# Side-chain changes in a minibinder for a DUF4911 protein

The target is a DUF4911 domain-containing protein from Myxococcota, and the sequence used may represent one domain of it. The site centres on a pair of helices whose nonpolar side chains form a patch bordered by charged residues.

Target sequence: MNPNAGMAVRRIVVRAKDVVFVKGVVEAHDGLAHVFAESGGDLTLASAPDREAELDELARDLARELDGIVS

Starting binder, 74 residues: MNEIKEPDLSADIRIILYLISRNPDGESLDELAREVMAKLSPDARREFAAAGWTDGDIKDFLRRFRRFLLRRLR

Here is the predicted structure of the unmutated complex.
């Protein structure tokens, strides 16, 4: 099924030690996204659809900072 | 999904965010690190010690975190 139906979603893979950094940055962006951790540094960021461009920019910026992968 | 580890981290992160907002120029990293360490909860201090983070590791984290946030949030 589609657990994120109606949400904008980005997946970011970082080192497990960098999860605190990602969660902290998302916290600073006042309700932009919720962070889901599947295992270690495999994170899913979910936002309201109308903030997708902002989520995408943040996810790419985080991946660049942390040498992670965005998909 | 990870749904139960957030409350403790959020409180300490809010302290760090407050301290960064008070000192936005980025000139006093040593002072920021000292204030963060002084204001962290006992549980947060224990987590850092258990993870083997040194004062240098905390300072490196704060340097990157502050720089990133100031660039993002202006």
């Amino acid at each position: 099924m589609n657990p994120n139906a109606g949400m904008a979603v980005r997946r970011i893979v970082v080192r497990a030690k960098d999860v605190v950094f990602v969660k902290g940055v998302v916290e600073a962006h006042d309700g932009l996204a919720h962070v889901f951790a599947e295992s270690g540094g495999d994170l899913t960021l979910a936002s309201a659809p109308d903030r997708e461009a902002e989520l995408d920019e943040l996810a790419r910026d985080l991946a660049r900072e942390l040498d992670g992968i965005v998909s | 999904m990870n749904e139960i580890k957030e409350p403790d981290l959020s409180a300490d992160i809010r302290i760090i965010l407050y301290l960064i907002s008070r000192n936005p120029d980025g000139e006093s990293l040593d002072e920021l690190a000292r204030e963060v360490m002084a204001k962290l909860s006992p549980d947060a201090r224990r987590e850092f010690a258990a993870a083997g983070w040194t004062d240098g590791d905390i300072k490196d984290f704060l340097r990157r975190f502050r720089r990133f946030l100031l660039r993002r949030l202006r």

Nothing here is measured in a laboratory: both the structures and the effects of the mutations are computational predictions.

Initially, binder helix 4 lays F61, F65, F68 and L69 across the patch around target F21 and V25, while its arginines pair with target E57, D61 and E65. Helix 1 meets target G24, E27 and A28. Each variant is built on and compared with the baseline, the best design up to that point. Mutations are always in the binder, and target residues are labelled as such.

## 1. F68→Y and R71→H

Both positions lie in helix 4. F68 nestles among target F21, V25, L58, D61, L62 and E65, and R71 forms a salt bridge with target D61. The modelled interface deteriorates sharply, and the pair is dropped.

The variant cannot be placed reliably on the target. Tyrosine may push a hydroxyl into a largely nonpolar pocket, and histidine, shorter and mostly neutral, is a poor substitute in a salt bridge. Either could be responsible.

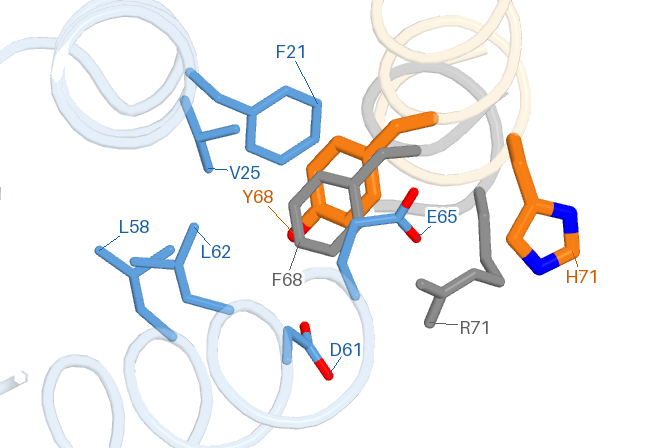
F68→Y and R71→H near target F21, V25, L58, D61, L62 and E65, with old side chains gray, new ones orange and target residues blue. Throughout, dashed lines are the polar contacts of just the one model drawn; the text goes by what most predictions agree on, which may be fewer bonds.

## 2. R64→F and F68→G

R64, in helix 4, forms a salt bridge with target E65 and a hydrogen bond to its backbone, while F68 occupies the pocket beside target F21 and V25. Computed binding goes down steeply, so the baseline stands.

Again, no dependable binding arrangement emerges. Glycine probably leaves the pocket empty and loosens the helix, and phenylalanine cannot reproduce arginine's polar bonds.

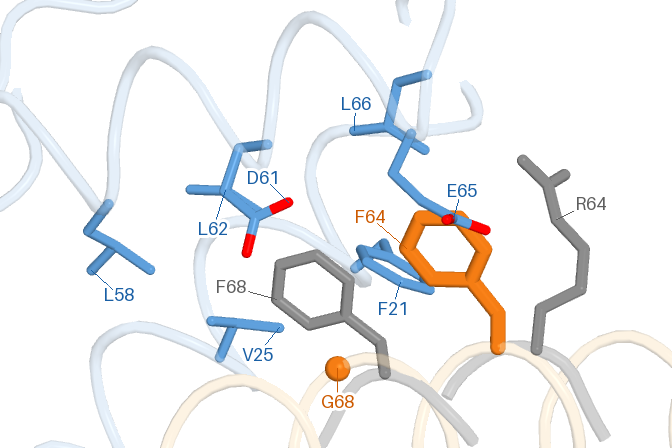
R64→F and F68→G, laid onto the earlier pose, with target F21, V25, L58, L62 and E65.

## 3. L17→I and F65→V

L17 in helix 1 rests against target A28, and F65 in helix 4 covers target F21, G24 and V25. Together the mutations lower computed binding, and neither is kept.

I17 reaches target G24 as well as A28, V65 retains only target F21, and binder I13 loses target E27. Both new residues branch at the β-carbon, which helices tolerate less well, so local strain is one possible cause.

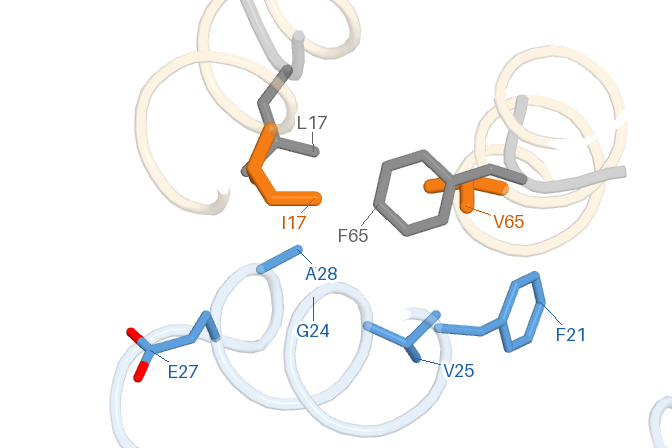
F65→V and L17→I with target F21, G24, V25, E27 and A28.

## 4. S10→G and F65→L

S10 in helix 1 only grazes target E27, whereas F65 spans target F21, G24 and V25. The modelled interface improves, and this variant becomes the baseline.

G10 has no persistent partner, and L65 touches only target F21, as valine did. The contacts therefore do not explain the gain. Leucine suits a helix better than valine, but its contribution cannot be separated from that of G10.

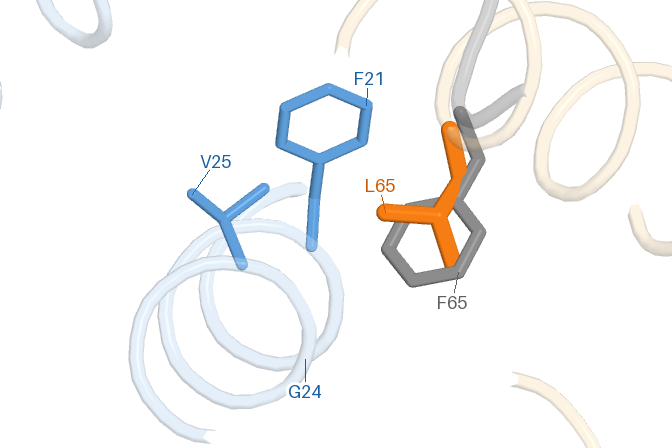
F65→L with target F21, G24 and V25.

## 5. R14→K and R64→S

R14 in helix 1 lies against target E27. R64 now forms salt bridges with target D18 and E65, bonds to the latter's backbone and touches target F21. Computed binding is essentially unchanged, and the baseline is retained.

K14 still meets target E27, while S64 keeps only target F21. The salt bridges may be worth little, as is common for charges exposed to water.

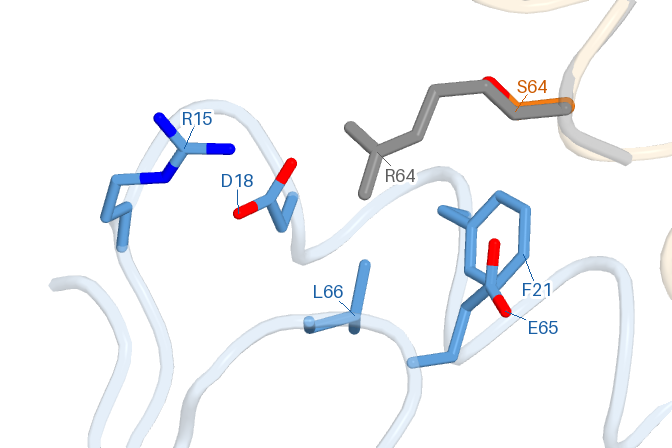
R64→S with target D18, F21 and E65.

## 6. I4→L

I4, in the N-terminal loop, has no lasting contact with the target. With this single mutation computed binding goes up, and L4 is carried forward.

Leucine settles against target K17, although binder R64 also ends up near that like charge. Moving the branch point outward plausibly helps the side chain reach the nonpolar stem of the lysine.

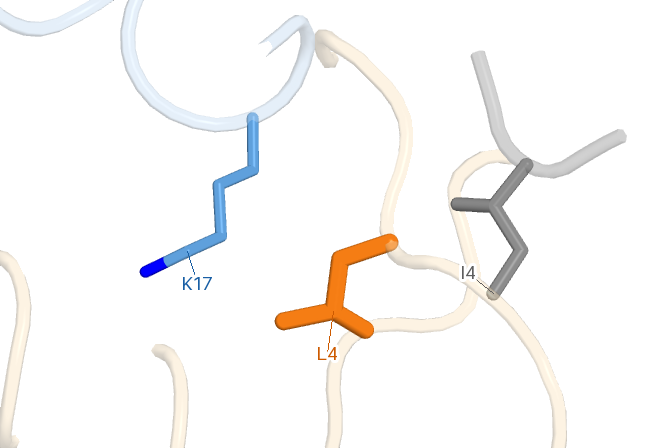
I4→L with target K17, the old binder laid onto the new pose.

## 7. K5→W and A51→M

K5, in the N-terminal loop, brushes target A16 and K17, while A51 in helix 3 has no regular partner. The modelled interface deteriorates, and both mutations are discarded.

M51 gains target K17 and V20, but W5 merely skims target A37 and G40. Binder L4, E6 and P7 lose their hold on target K17, V19 and V20, respectively. The added bulk seems to displace the loop.

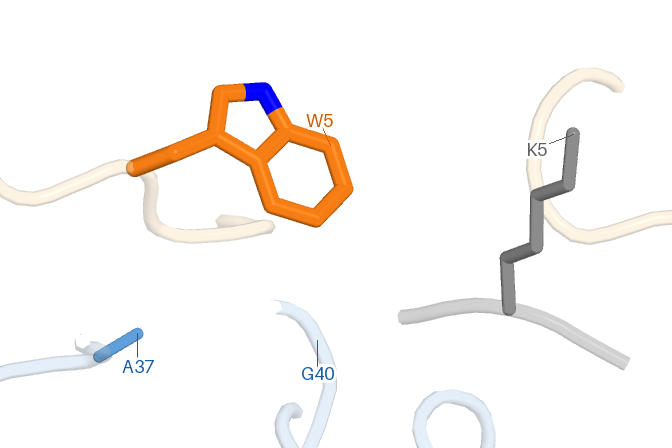
K5→W with target A37 and G40, the old binder laid onto the new pose.

## 8. K5→W

Here the loop lysine, in light contact with target A16 and K17, is replaced alone. Computed binding goes down, leaving the baseline in place.

W5 finds no stable partner, and binder L4 again leaves target K17. Tryptophan is thus unfavourable even without M51, perhaps because a large ring with nowhere to sit disturbs its neighbours.

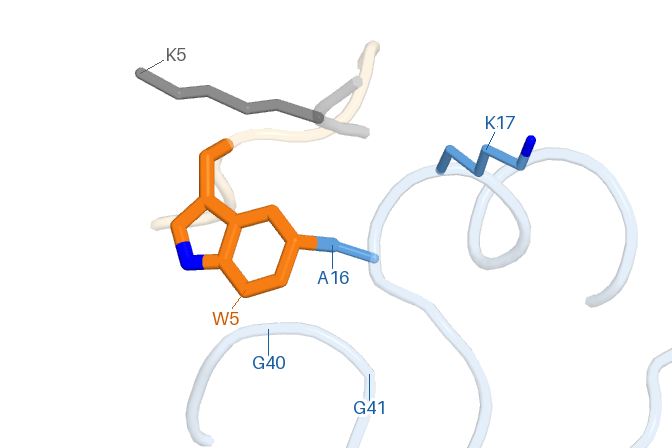
K5→W with target A16, K17, G40 and G41, the old binder laid onto the new pose.

## 9. D8→N and W53→Y

D8, in the N-terminal loop, makes no sustained target contact. W53, in the loop before helix 4, leans on target K17 and V20. The pair makes the modelled interface deteriorate and is set aside.

N8 remains unengaged, and Y53 exchanges the nonpolar contacts for a hydrogen bond to the backbone of target K17. That may be a poor trade in this pose, though an effect of N8 is not excluded.

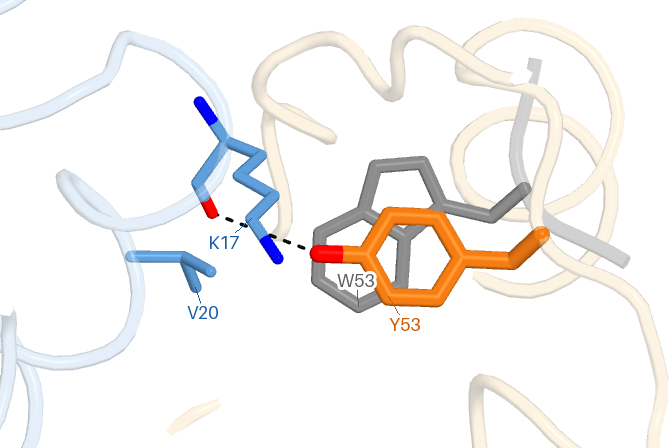
W53→Y with target K17 and V20.

## 10. L65→Y and L69→H

In helix 4, L65 contacts target F21, and L69 contacts target V25 and A28. A large fall in computed binding follows, and both leucines stay.

The prediction yields no trustworthy placement for this binder. Both mutations bring polar groups to the nonpolar patch, where they would probably shed water without finding hydrogen-bond partners.

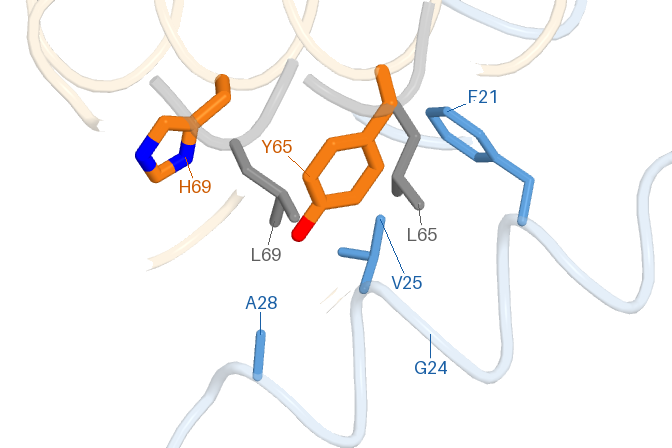
L65→Y and L69→H with target F21, G24, V25 and A28.

## 11. P7→V and R64→S

P7, in the N-terminal loop, sits on target V20. R64 pairs with target D18 and E65 and lies near the positive target K17. The modelled interface deteriorates markedly, so the baseline is unchanged.

The binder shifts. V7 meets target V19, K23 and V35, and the backbones of V7 and K5 bond to target V35 and A37. However, L4 leaves target K17, E6 loses target V19 and K23, and S64 hardly reaches target F21 and E65. Since serine was tolerated in variant 5, loss of proline's rigidity is the likelier cause, though unproven.

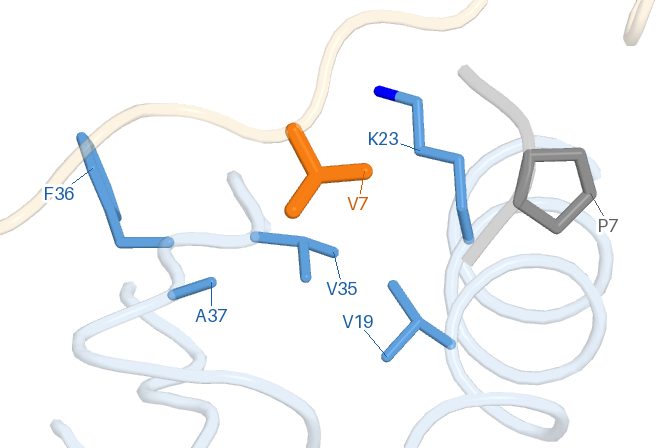
P7→V with target V19, K23, V35, F36 and A37, the old binder laid onto the new pose.

## 12. W53→Y and R64→S

W53 rests on target K17 and V20, and R64 bridges to target D18 and E65 close to the like charge of target K17. Computed binding goes up, making this the new baseline.

Y53 both touches target K17 and bonds to its backbone. S64 fits against target F21 and E65, hydrogen-bonding to the latter. The binder also repositions: L4 and E6 give up their earlier partners, and the N-terminus joins a target strand, with M1 on target F36, N2 pairing backbones with target A37 and E3 bonding to target H34.

Neither mutation brought a gain in its earlier pairings. The two smaller side chains may together permit this seating, with less repulsion near target K17.

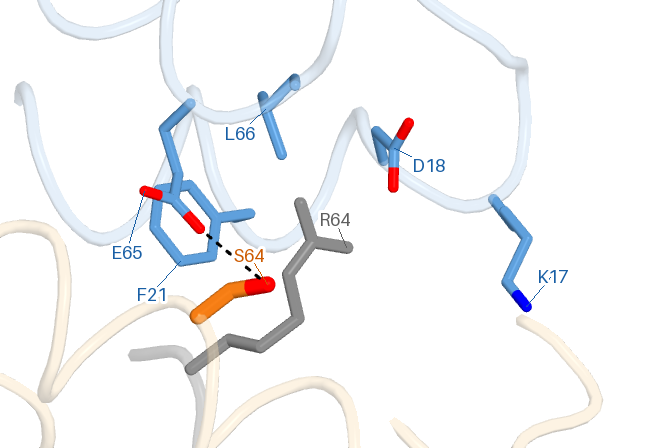
R64→S with target K17, D18, F21 and E65.

## 13. N2→A and F48→Y

The backbone of N2 pairs with target A37, and F48 in helix 3 touches target V20. The modelled interface deteriorates severely, and the variant is not adopted.

Y48 keeps target V20, but the pose changes and the first three binder residues lose their strand contacts. New contacts, including a salt bridge from E6 to target K23, do not compensate. Alanine can make the same backbone bond, so the cause may be indirect, through loop shape or the added hydroxyl at position 48.

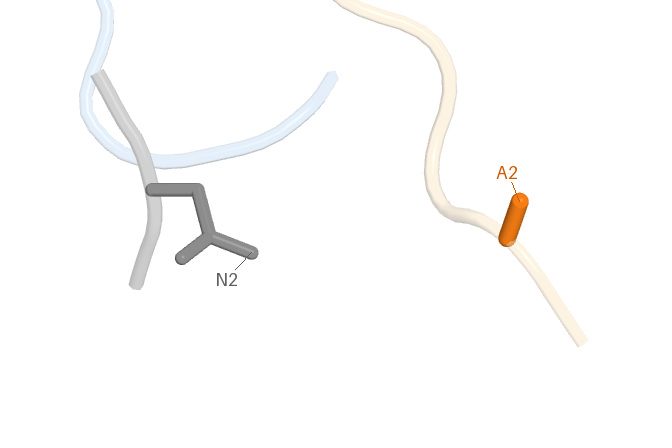
N2→A, with the old binder laid onto the new pose and no target residue near enough to draw.

## 14. R14→K and I20→L

R14 now touches target A28 and hydrogen-bonds to its backbone. I20, also in helix 1, makes no consistent target contact. Computed binding drops a long way, and neither mutation is retained.

K14 stays on target A28 and gains a salt bridge with target D30, but the backbone bond disappears. L20 remains off the interface. Lysine was tolerated in variant 5, so arginine may matter specifically in this pose, or L20 may disturb the binder's own packing.

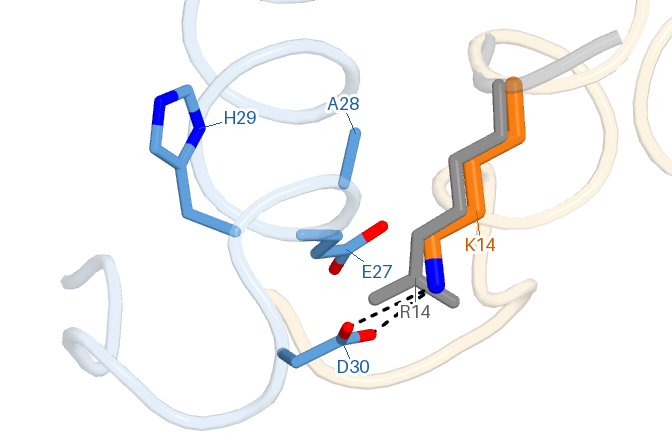
R14→K with target E27, A28, H29 and D30.

## 15. M1→S and K5→W

M1 lies on target F36 and T44, while K5 only just reaches target K23 and E27. The modelled interface deteriorates greatly, and the baseline holds.

Neither new residue engages the target. The binder moves, with R14 and L17 approaching target E27 as N2 and E3 release the strand. Serine probably removes a nonpolar anchor, but tryptophan has already been harmful alone.

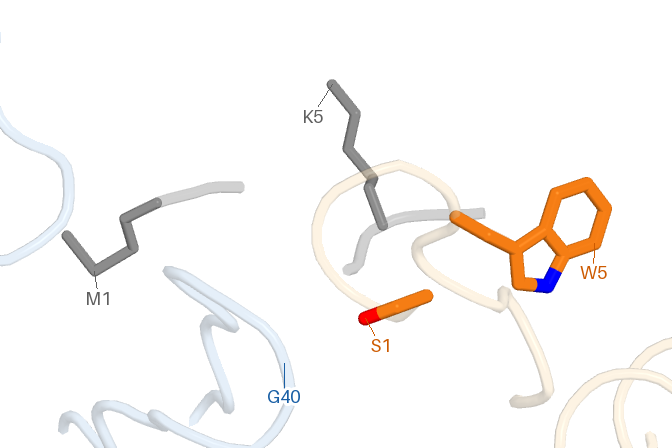
M1→S and K5→W with target G40, the old binder laid onto the new pose.

## 16. K5→W

K5, at the fringe of target K23 and E27, is now the only residue changed. Computed binding goes down substantially, so lysine is kept.

W5 makes glancing contact with target K23 and F36, and binder R67 loses its packing against target E65. These small differences do not explain so large a loss, but the mutation is unfavourable on both baselines tested.

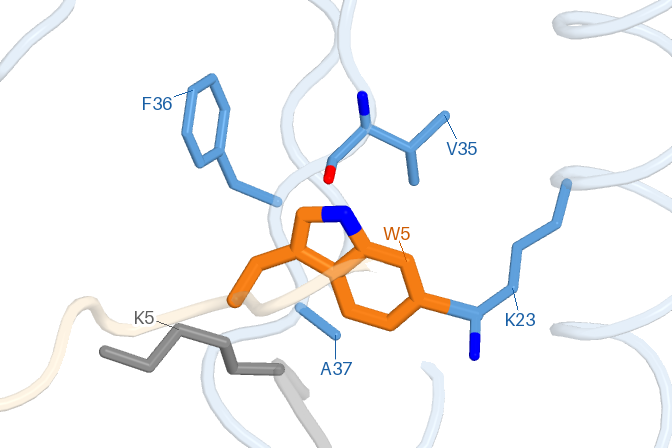
K5→W with target K23, V35, F36 and A37, the old binder laid onto the new pose.

## 17. D8→N and E47→V

D8 sits near the like charge of target E27. E47, in helix 3, touches target V20 and forms a salt bridge with target K23. The modelled interface holds about level, and the mutations are not taken up.

N8 rests against target E27, and V47 keeps target V20 without the salt bridge. Binder E6 and L9 gain contacts with target K23, and Y53's packing moves from target K17 to V20. Relief of repulsion may offset the lost charge pair.

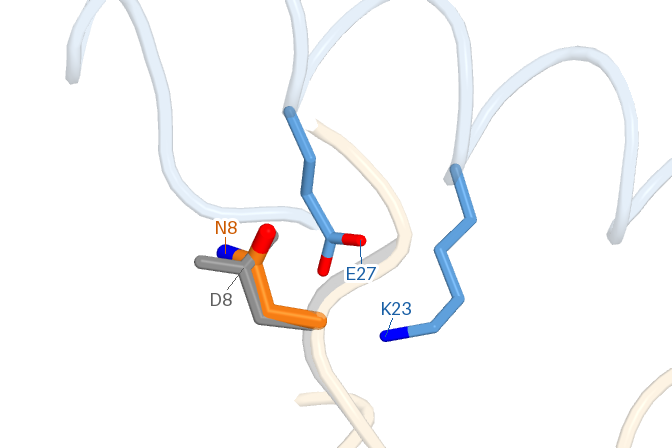
D8→N with target K23 and E27.

## What the target favours

The best design is variant 12, which carries I4→L, S10→G, W53→Y, R64→S and F65→L. Its interface is confidently predicted, and its computed binding is far above that of the starting design.

Final binder: MNELKEPDLGADIRIILYLISRNPDGESLDELAREVMAKLSPDARREFAAAGYTDGDIKDFLRSLRRFLLRRLR

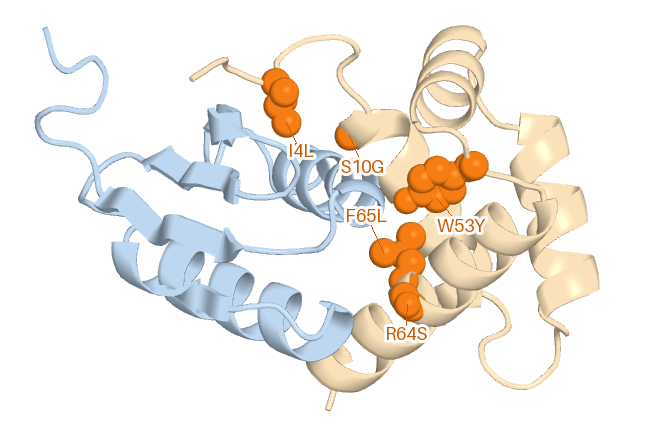
The final complex, with the target pale blue, the binder pale orange and side chains that differ from the start shown as orange spheres.

The predictions favour nonpolar side chains over target V20, F21 and V25: phenylalanine at binder positions 61 and 68, and leucine at 65. Variants that put polar rings at 65, 68 or 69, or glycine at 68, lose a reliable pose, although each carries a second mutation.

At the rim, the predictions favour Y53 beside target K17 in combination with a small, polar S64. R67, R71 and R72 supply positive charge for target D61 and E65, and R14 bonds to the backbone of target A28. Some other salt bridges appear dispensable.

The N-terminal loop extends the modelled interface onto target H34 to A37, using nonpolar M1 and L4, backbone bonds from N2 and L4, and a hydrogen bond from E3. L4 is the only improvement isolated by a single mutation, albeit in an earlier pose. The predictions favour preserving this loop, including P7, and avoiding tryptophan at position 5.